The target is a SigE family RNA polymerase sigma factor from Actinomycetes.

Target sequence: MRGSAHRTEEIEEFMRTVSPSLFRAALLVCGDHHLAEDLVQTTLGKVFVSWRRVRKADHPPAYVRAMLMRTYLSYVRLHRTYEKPVGELPEQVSGARDPALRLTLMNALAQLPPRDRAVVVLRYWEDRSVAQTAAELGLSEGNVRIRSMRALKILRGTLAGQHDILTGK

Starting binder: MTREEVLERISRMPPDEQRMAFLLRILINAFEASPEQAERILERILEIIERRRAEGKPPPGMSNEDFVALLREALR

The predicted pose of the binder on its target:
């Protein structure tokens, strides 16, 4: 009884600790605040059910973020449609938090196909290696490299276009 | 510095600057920055972070002017 209550408290503290970073990664791949919330809630539910494995991972927060990415890709696969590109973050409501940086990065990521977006987030947001990204997404290293290169070309074009808009004409 | 040394330095940035680190990695990789460009981009980002902290502004933030300067460096 007490051991069960103690484990529940441990799980809840862990989930509270990782939720902010988990939500930020979810928002980057989903582009929609409500979908990102749903993704996080689904992933945290899996953490609760699989706490024994999560706790034993070498890096539990990284393990959970990989779980998030797999959950996202499963969602995309099941719906069989590409998610609508998202350039509509609730920027106005959040005020002056960092509108230019958030808007630019989110708009650029929204141009990517879902798998390429997940690869970019793991590689450059989470700073995972090609090998780590491949293992976490169930892709070959070659596939990760190709998706990264393709995604970076799109991001370059988007960011170069933002420079032109922002420097005024 | 080498490009790899710049990327290693970015990996040691504090967690509350993760958006800046992400932007840095994207700029360096998407624009295939030379070692000199990568170093200049890093130094500019660190100056932006330091300035915002000195002004009491929470990370991660930058003005449109600062963002344009970073893009200009990457496009050089």
């Amino acid at each position: 009884m007490r051991g069960s209550a103690h484990r529940t408290e441990e799980i809840e503290e862990f989930m509270r600790t990782v939720s902010p970073s988990l939500f930020r990664a979810a928002l980057l791949v989903c582009g929609d605040h409500h979908l990102a919330e749903d993704l996080v809630q689904t992933t945290l539910g899996k953490v609760f059910v699989s706490w024994r494995r999560v706790r034993k991972a070498d890096h539990p927060p990284a393990y959970v973020r990989a779980m998030l990415m797999r959950t996202y890709l499963s969602y995309v696969r099941l719906h069989r449609t590409y998610e609508k590109p998202v350039g509509e973050l609730p920027e106005q409501v959040s005020g002056a938090r960092d509108p230019a940086l958030r808007l630019t990065l989110m708009n650029a990521l929204a141009q990517l196909p879902p798998r390429d977006r997940a690869v970019v987030v793991l590689r450059y947001w989470e700073d995972r290696s090609v090998a780590q990204t491949a293992a976490e997404l169930g892709l070959s290293e070659g596939n990760v490299r190709i998706r990264s290169m393709r995604a970076l070309k799109i991001l370059r074009g988007t960011l170069a276009g933002q420079h032109d808009i922002l420097t005024g004409k | 510095m080498t490009r790899e040394e710049v990327l290693e330095r970015i990996s040691r940035m504090p967690p509350d600057e993760q958006r800046m680190a992400f932007l840095l990695r994207i700029l360096i990789n998407a624009f295939e920055a030379s070692p000199e460009q990568a170093e200049r981009i890093l130094e500019r980002i660190l100056e932006i972070i330091e300035r915002r902290r000195a002004e009491g502004k929470p990370p991660p933030g930058m003005s449109n002017e600062d963002f344009v300067a970073l893009l200009r460096e990457a496009l050089r």

All structures here, and every verdict on whether binding rises, falls or holds, are computed rather than measured.

The first variant puts M20->V + L71->S into the starting design, our template, and predicted affinity is far lower. The binder's M20, on helix 2, only grazes target L101, while its L71, on helix 4, rests against target H163. The variant cannot be placed reliably. Serine plausibly gives up useful nonpolar surface, but the two effects cannot be separated.

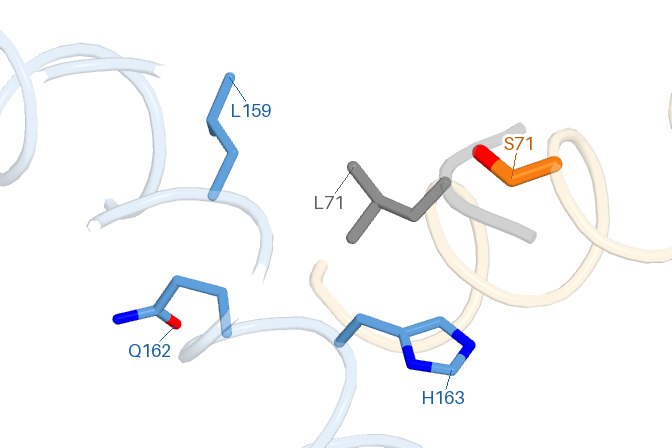
L71->S laid onto the template's pose, with the old side chain gray, the new one orange and target L159, Q162 and H163 blue. Throughout, dashed lines are the polar contacts of just the one model drawn; the text counts only contacts that most of the models share.

I26->F + P60->D is predicted to be very harmful. In the template, I26 on helix 2 sits against target Y124 and L155, and the loop residue P60 brushes target D98. No dependable complex emerges. A phenyl ring may be too large at position 26, though this pair does not isolate it.

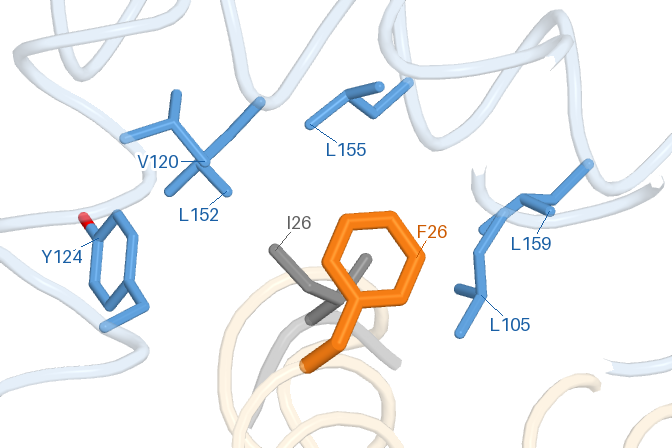
I26->F among target L105, Y124, L152 and L155.

R25->L + F31->G, both on helix 2, is far inferior by the score. The binder's R25 hydrogen bonds to the backbone of target Y124 and forms a salt bridge with D127, while its F31 lies against target R156 and L159. Leucine can make neither polar interaction and glycine has no side chain, so either could explain why the binding mode becomes uncertain.

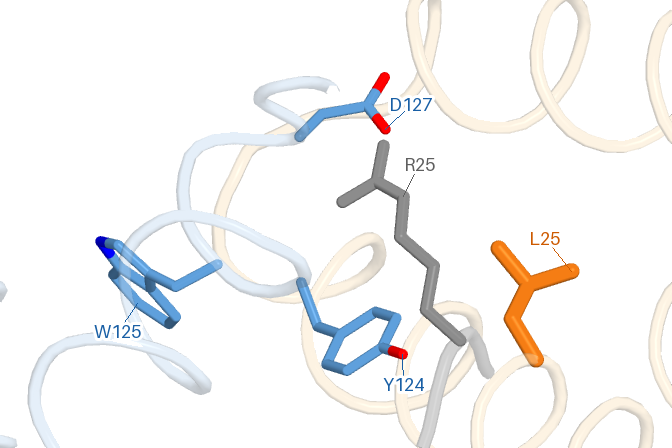
R25->L on the template's pose, beside target Y124, W125 and D127.

With Q18->V + V68->F, the predicted effect is strongly negative. Binder Q18, on helix 2, leans on target W125 and hydrogen bonds to its backbone; binder V68, on helix 4, meets target L166 and T167. Without a trustworthy model of the variant, a lost hydrogen bond and crowding by the ring both remain possible causes.

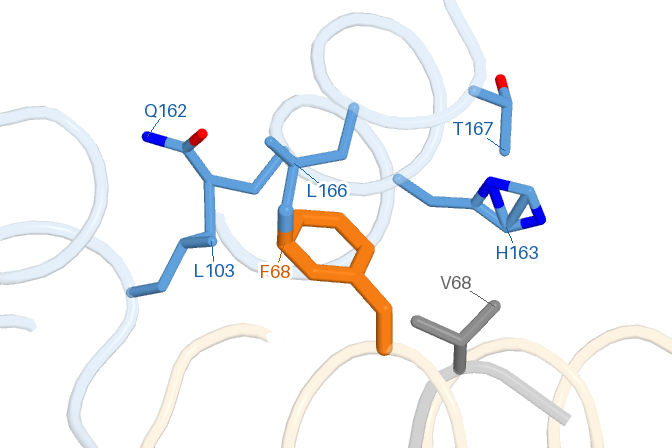
V68->F near target H163, L166 and T167.

L75->K gives much lower predicted affinity. This leucine, at the end of the binder's helix 4, contacts target H163, and the lysine variant finds no convincing placement. A charged group is presumably a poor replacement for compact hydrocarbon against the histidine.

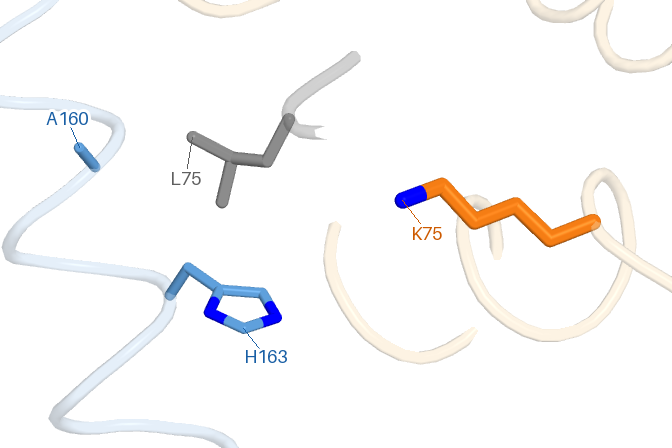
L75->K on the template's pose, with target A160 and H163.

R25->K is predicted to be harmless, scoring about level with the template, which stays unchanged. Lysine retains the hydrogen bond to the target's Y124 backbone and the salt bridge with D127, suggesting that either long, positive side chain will serve. Elsewhere, binder S11 gains a hydrogen bond to target D127 and binder F22 reaches target L28, without net benefit.

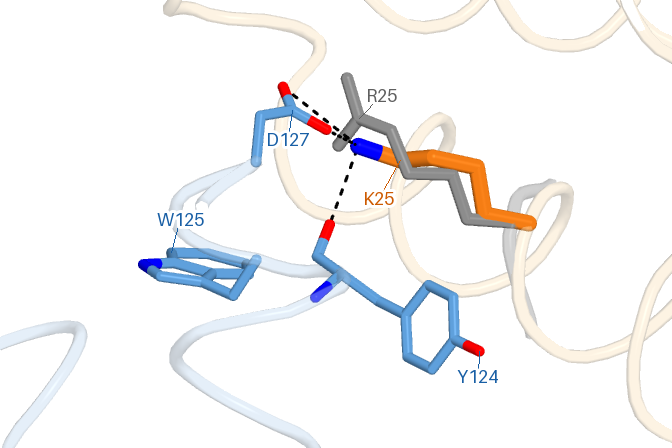
R25->K beside target Y124, W125 and D127.

For N29->V, predicted affinity is far lower. The asparagine, on binder helix 2, nestles against target Y124 and L152. Valine is more hydrophobic, yet yields no reliable complex; perhaps its branching close to the backbone suits neither the helix nor this space.

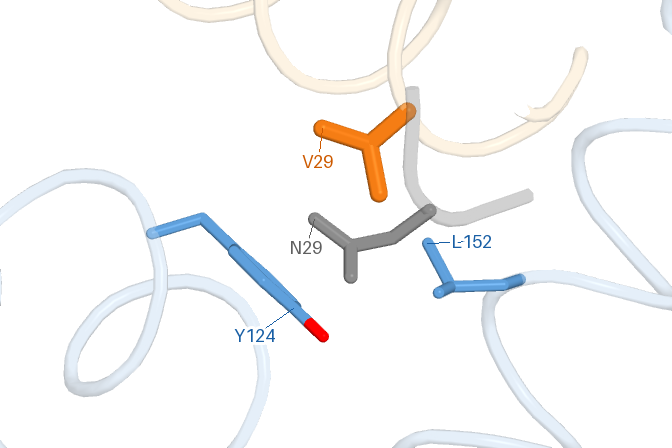
N29->V next to target Y124 and L152.

L71->Y has a large negative predicted effect. The leucine's contact with target H163 gives way to an uncertain binding mode. Tyrosine is bulkier and the earlier serine smaller, and both carry a hydroxyl, so the position may prefer a nonpolar side chain of intermediate size.

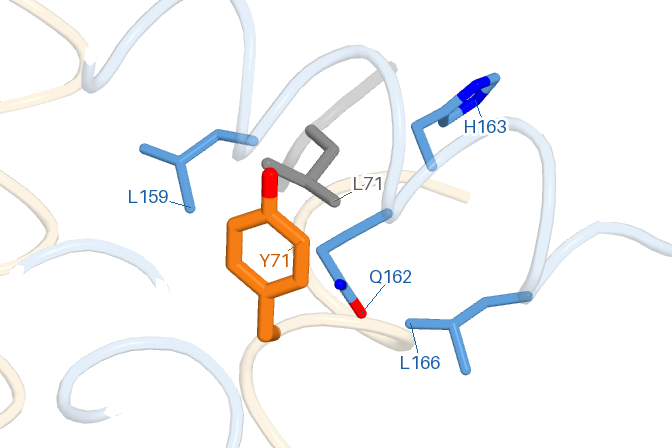
L71->Y on the template's pose, among target L159, Q162, H163 and L166.

By the score, Q18->V + F22->M is greatly inferior. F22, on binder helix 2, occupies a hydrophobic pocket formed by target L105, L109, V120, Y124 and W125, which flexible methionine may fill less well. However, the variant has no credible placement, and it again removes the glutamine's amide, so neither substitution can be blamed alone.

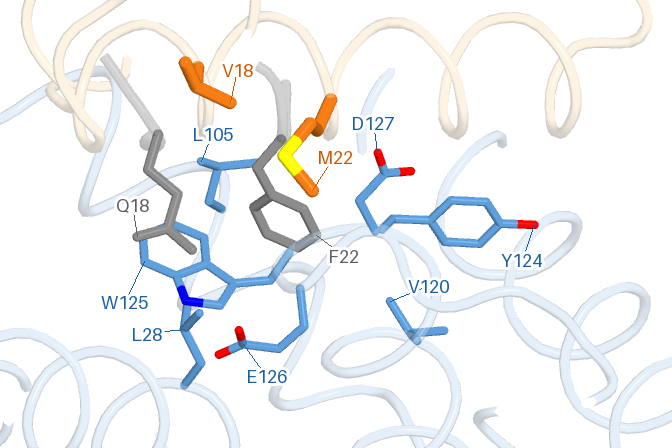
Q18->V + F22->M on the template's pose, with target L105, V120, Y124 and W125.

A30->L is predicted to be severely harmful. The alanine's methyl group, on binder helix 2, tucks against target L152 and R156. With leucine the complex is poorly defined, and the likely reading is that the helices approach too closely for a larger group.

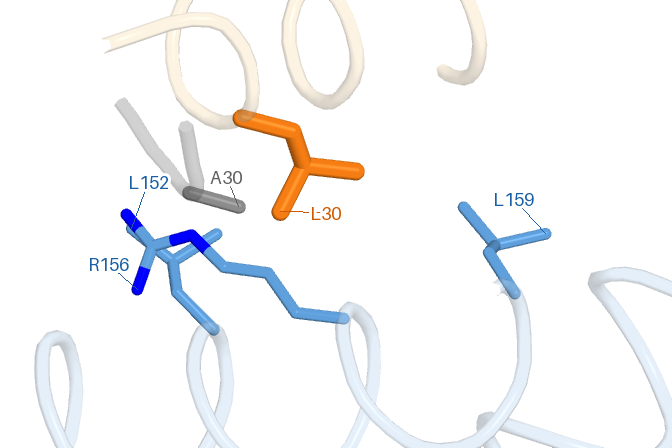
A30->L facing target L152, R156 and L159.

Combining F22->Y + A30->L leaves predicted affinity far lower than the template's, again without a dependable model. Tyrosine would bring a hydroxyl into the target's hydrophobic pocket, but A30->L already suffices for a large drop, so we learn little about position 22.

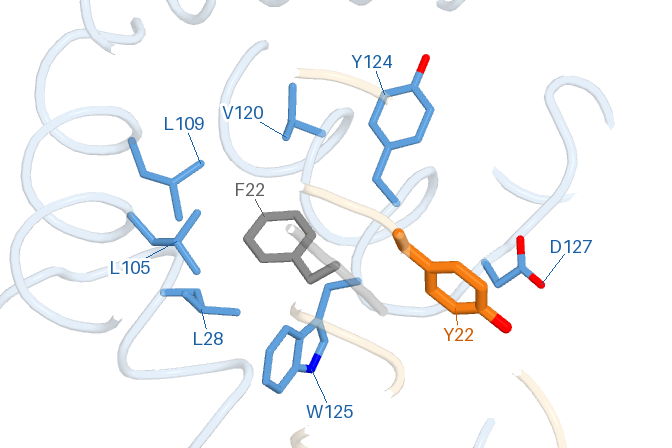
F22->Y on the template's pose, amid target L105, L109, V120, Y124 and W125.

With R25->K + P60->D, predicted affinity is far higher, and this variant becomes the template. Binder K25 preserves the polar links to target Y124 and D127, while binder D60 merely skims target L101. Elsewhere, the binder's R52 on helix 3 gains a salt bridge with target D98, its R19 reaches target L105, and its L23 and M62 come away from target L101. Since R25->K alone is neutral, the gain points to P60->D, at least alongside lysine. Replacing proline may let the loop settle differently, although it brought no rescue when paired with I26->F.

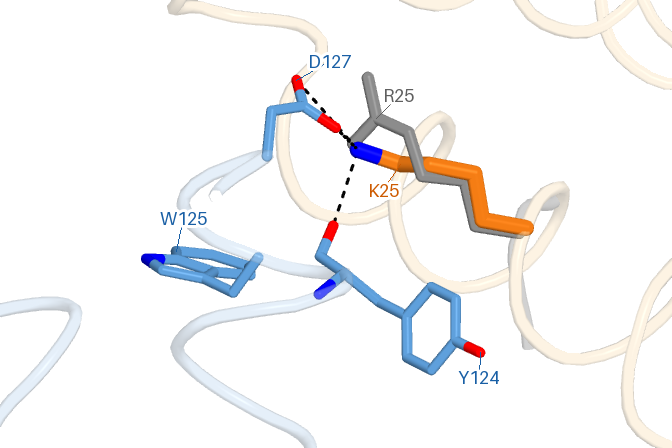
R25->K in the double variant, with target Y124, W125 and D127.

On this template, A30->M is far inferior by the score and cannot be positioned with confidence. Methionine is more flexible than leucine yet also fares badly, supporting the idea that size is the limit beside target L152 and R156.

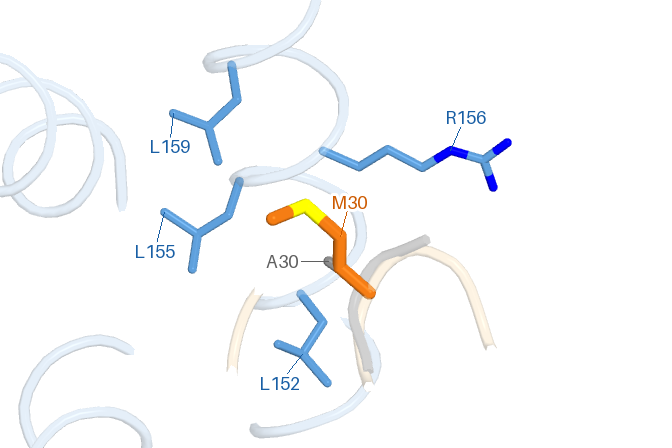
A30->M near target L152, L155, R156 and L159.

L71->M is predicted to be helpful and is carried into the template. Like leucine in the preceding template, methionine contacts target L159 and H163. Around it, binder F67 gains target L159 and Q162, binder L23 gains target L105, and binder F31 loses target L159. An unbranched nonpolar chain of similar size probably lets its neighbours fit more comfortably.

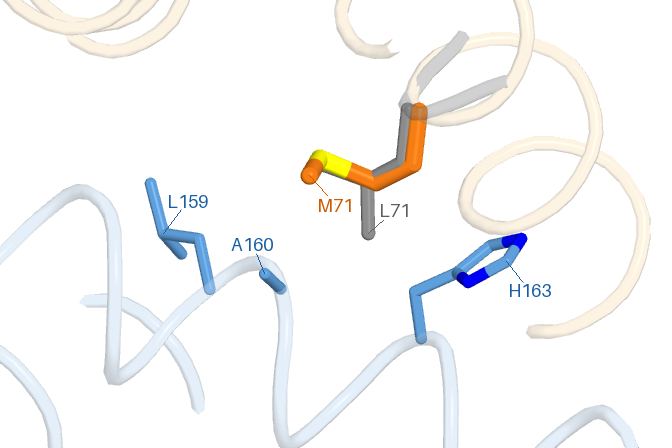
L71->M beside target L159, A160 and H163.

The predicted effect of V68->W is negative, so valine stays. Tryptophan keeps target L166 but trades T167 for H163, which binder R72 now touches too. Meanwhile the binder's R19, N64 and F67 lose target L101, L166 and L159, respectively. The large indole appears to disturb more packing than it supplies.

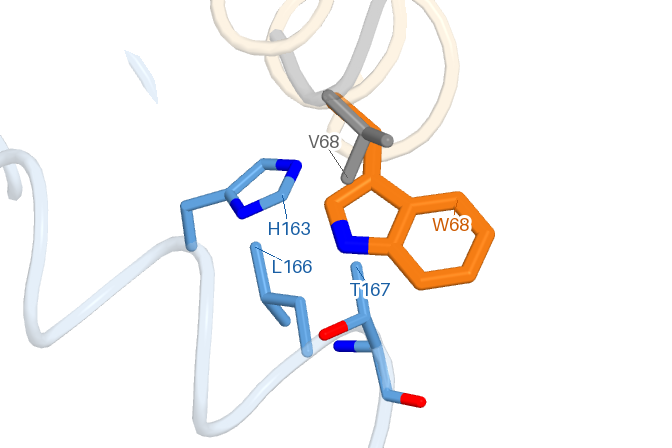
V68->W with target H163, L166 and T167.

F31->G + D60->P makes predicted affinity much lower. It removes the binder's ring from target R156 and restores the loop proline, leaving no reliable complex. Reversing the loop substitution could be costly in itself, so the contribution of F31 remains unresolved.

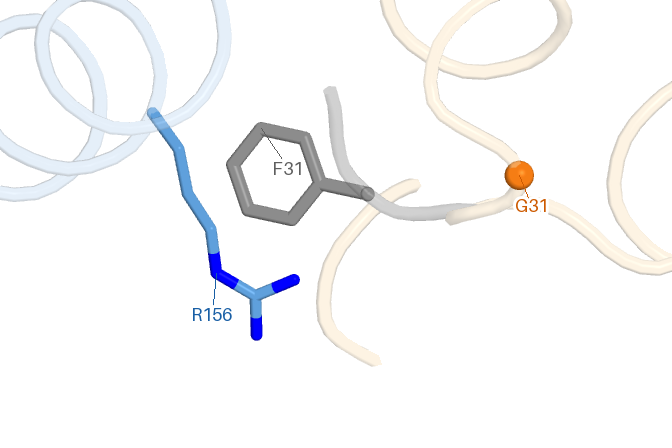
F31->G on the template's pose, next to target R156.

R19->D + N64->D is about equal by the score, and the template is retained. On binder helix 2, D19 still contacts target L101, L105 and W125, and now forms a salt bridge with R102. Binder D64 touches target L166 as asparagine did, while binder I26 loses target Y124. The new charge pair may be offset by that loss or by the cost of shedding water.

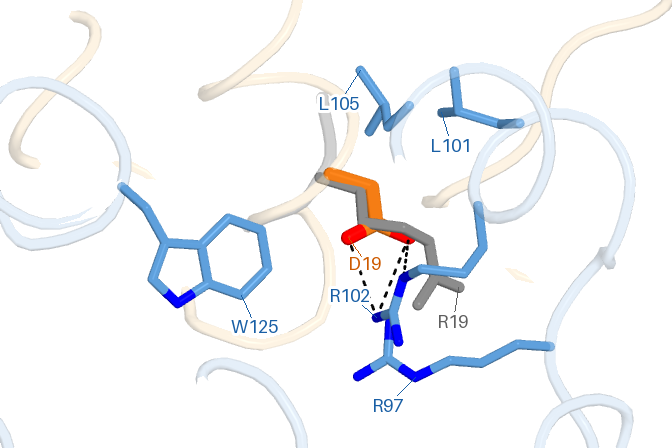
R19->D among target L101, R102, L105 and W125.

The best design overall carries R25->K + P60->D + L71->M and is far superior to the start by the score, with a confidently predicted interface.

Its sequence: MTREEVLERISRMPPDEQRMAFLLKILINAFEASPEQAERILERILEIIERRRAEGKPPDGMSNEDFVALMREALR

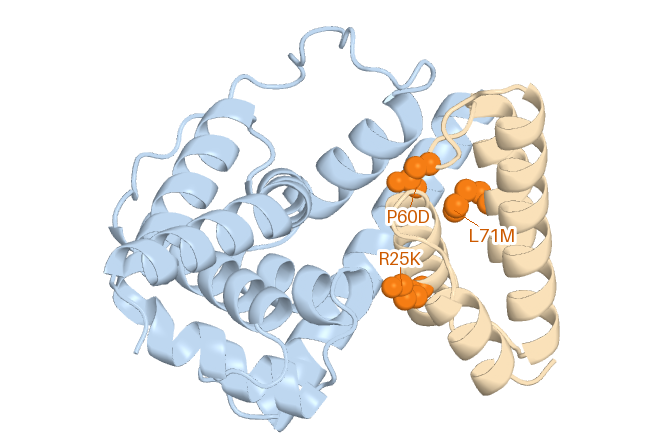
The whole final complex, with the target pale blue, the binder pale orange and side chains that differ from the start as orange spheres.

The predictions favor a binder whose helices 2 and 4 carry a closely fitted, largely nonpolar interface. On helix 2, the best design has aromatic F22 in the target pocket lined by L105, L109, V120, Y124 and W125, aliphatic I26 against target Y124 and L155, and F31 against target R156, although these positions were only changed in pairs. Position 30 should stay small, and position 29 prefers asparagine to valine. At the polar edge, the models favor binder Q18 bonding to the target's W125 backbone, and lysine or arginine at 25 engaging target Y124 and D127.

On helix 4, they favor compact V68, methionine at 71 and leucine at 75, which together with F67 cover the target's helical surface from L159 to T167. In the binder's loop, aspartate is preferred to proline at 60 in the presence of K25, and comes with a salt bridge from binder R52 to target D98. The predictions argue against extra bulk at 30, large rings at 68 or 71, and lysine at 75.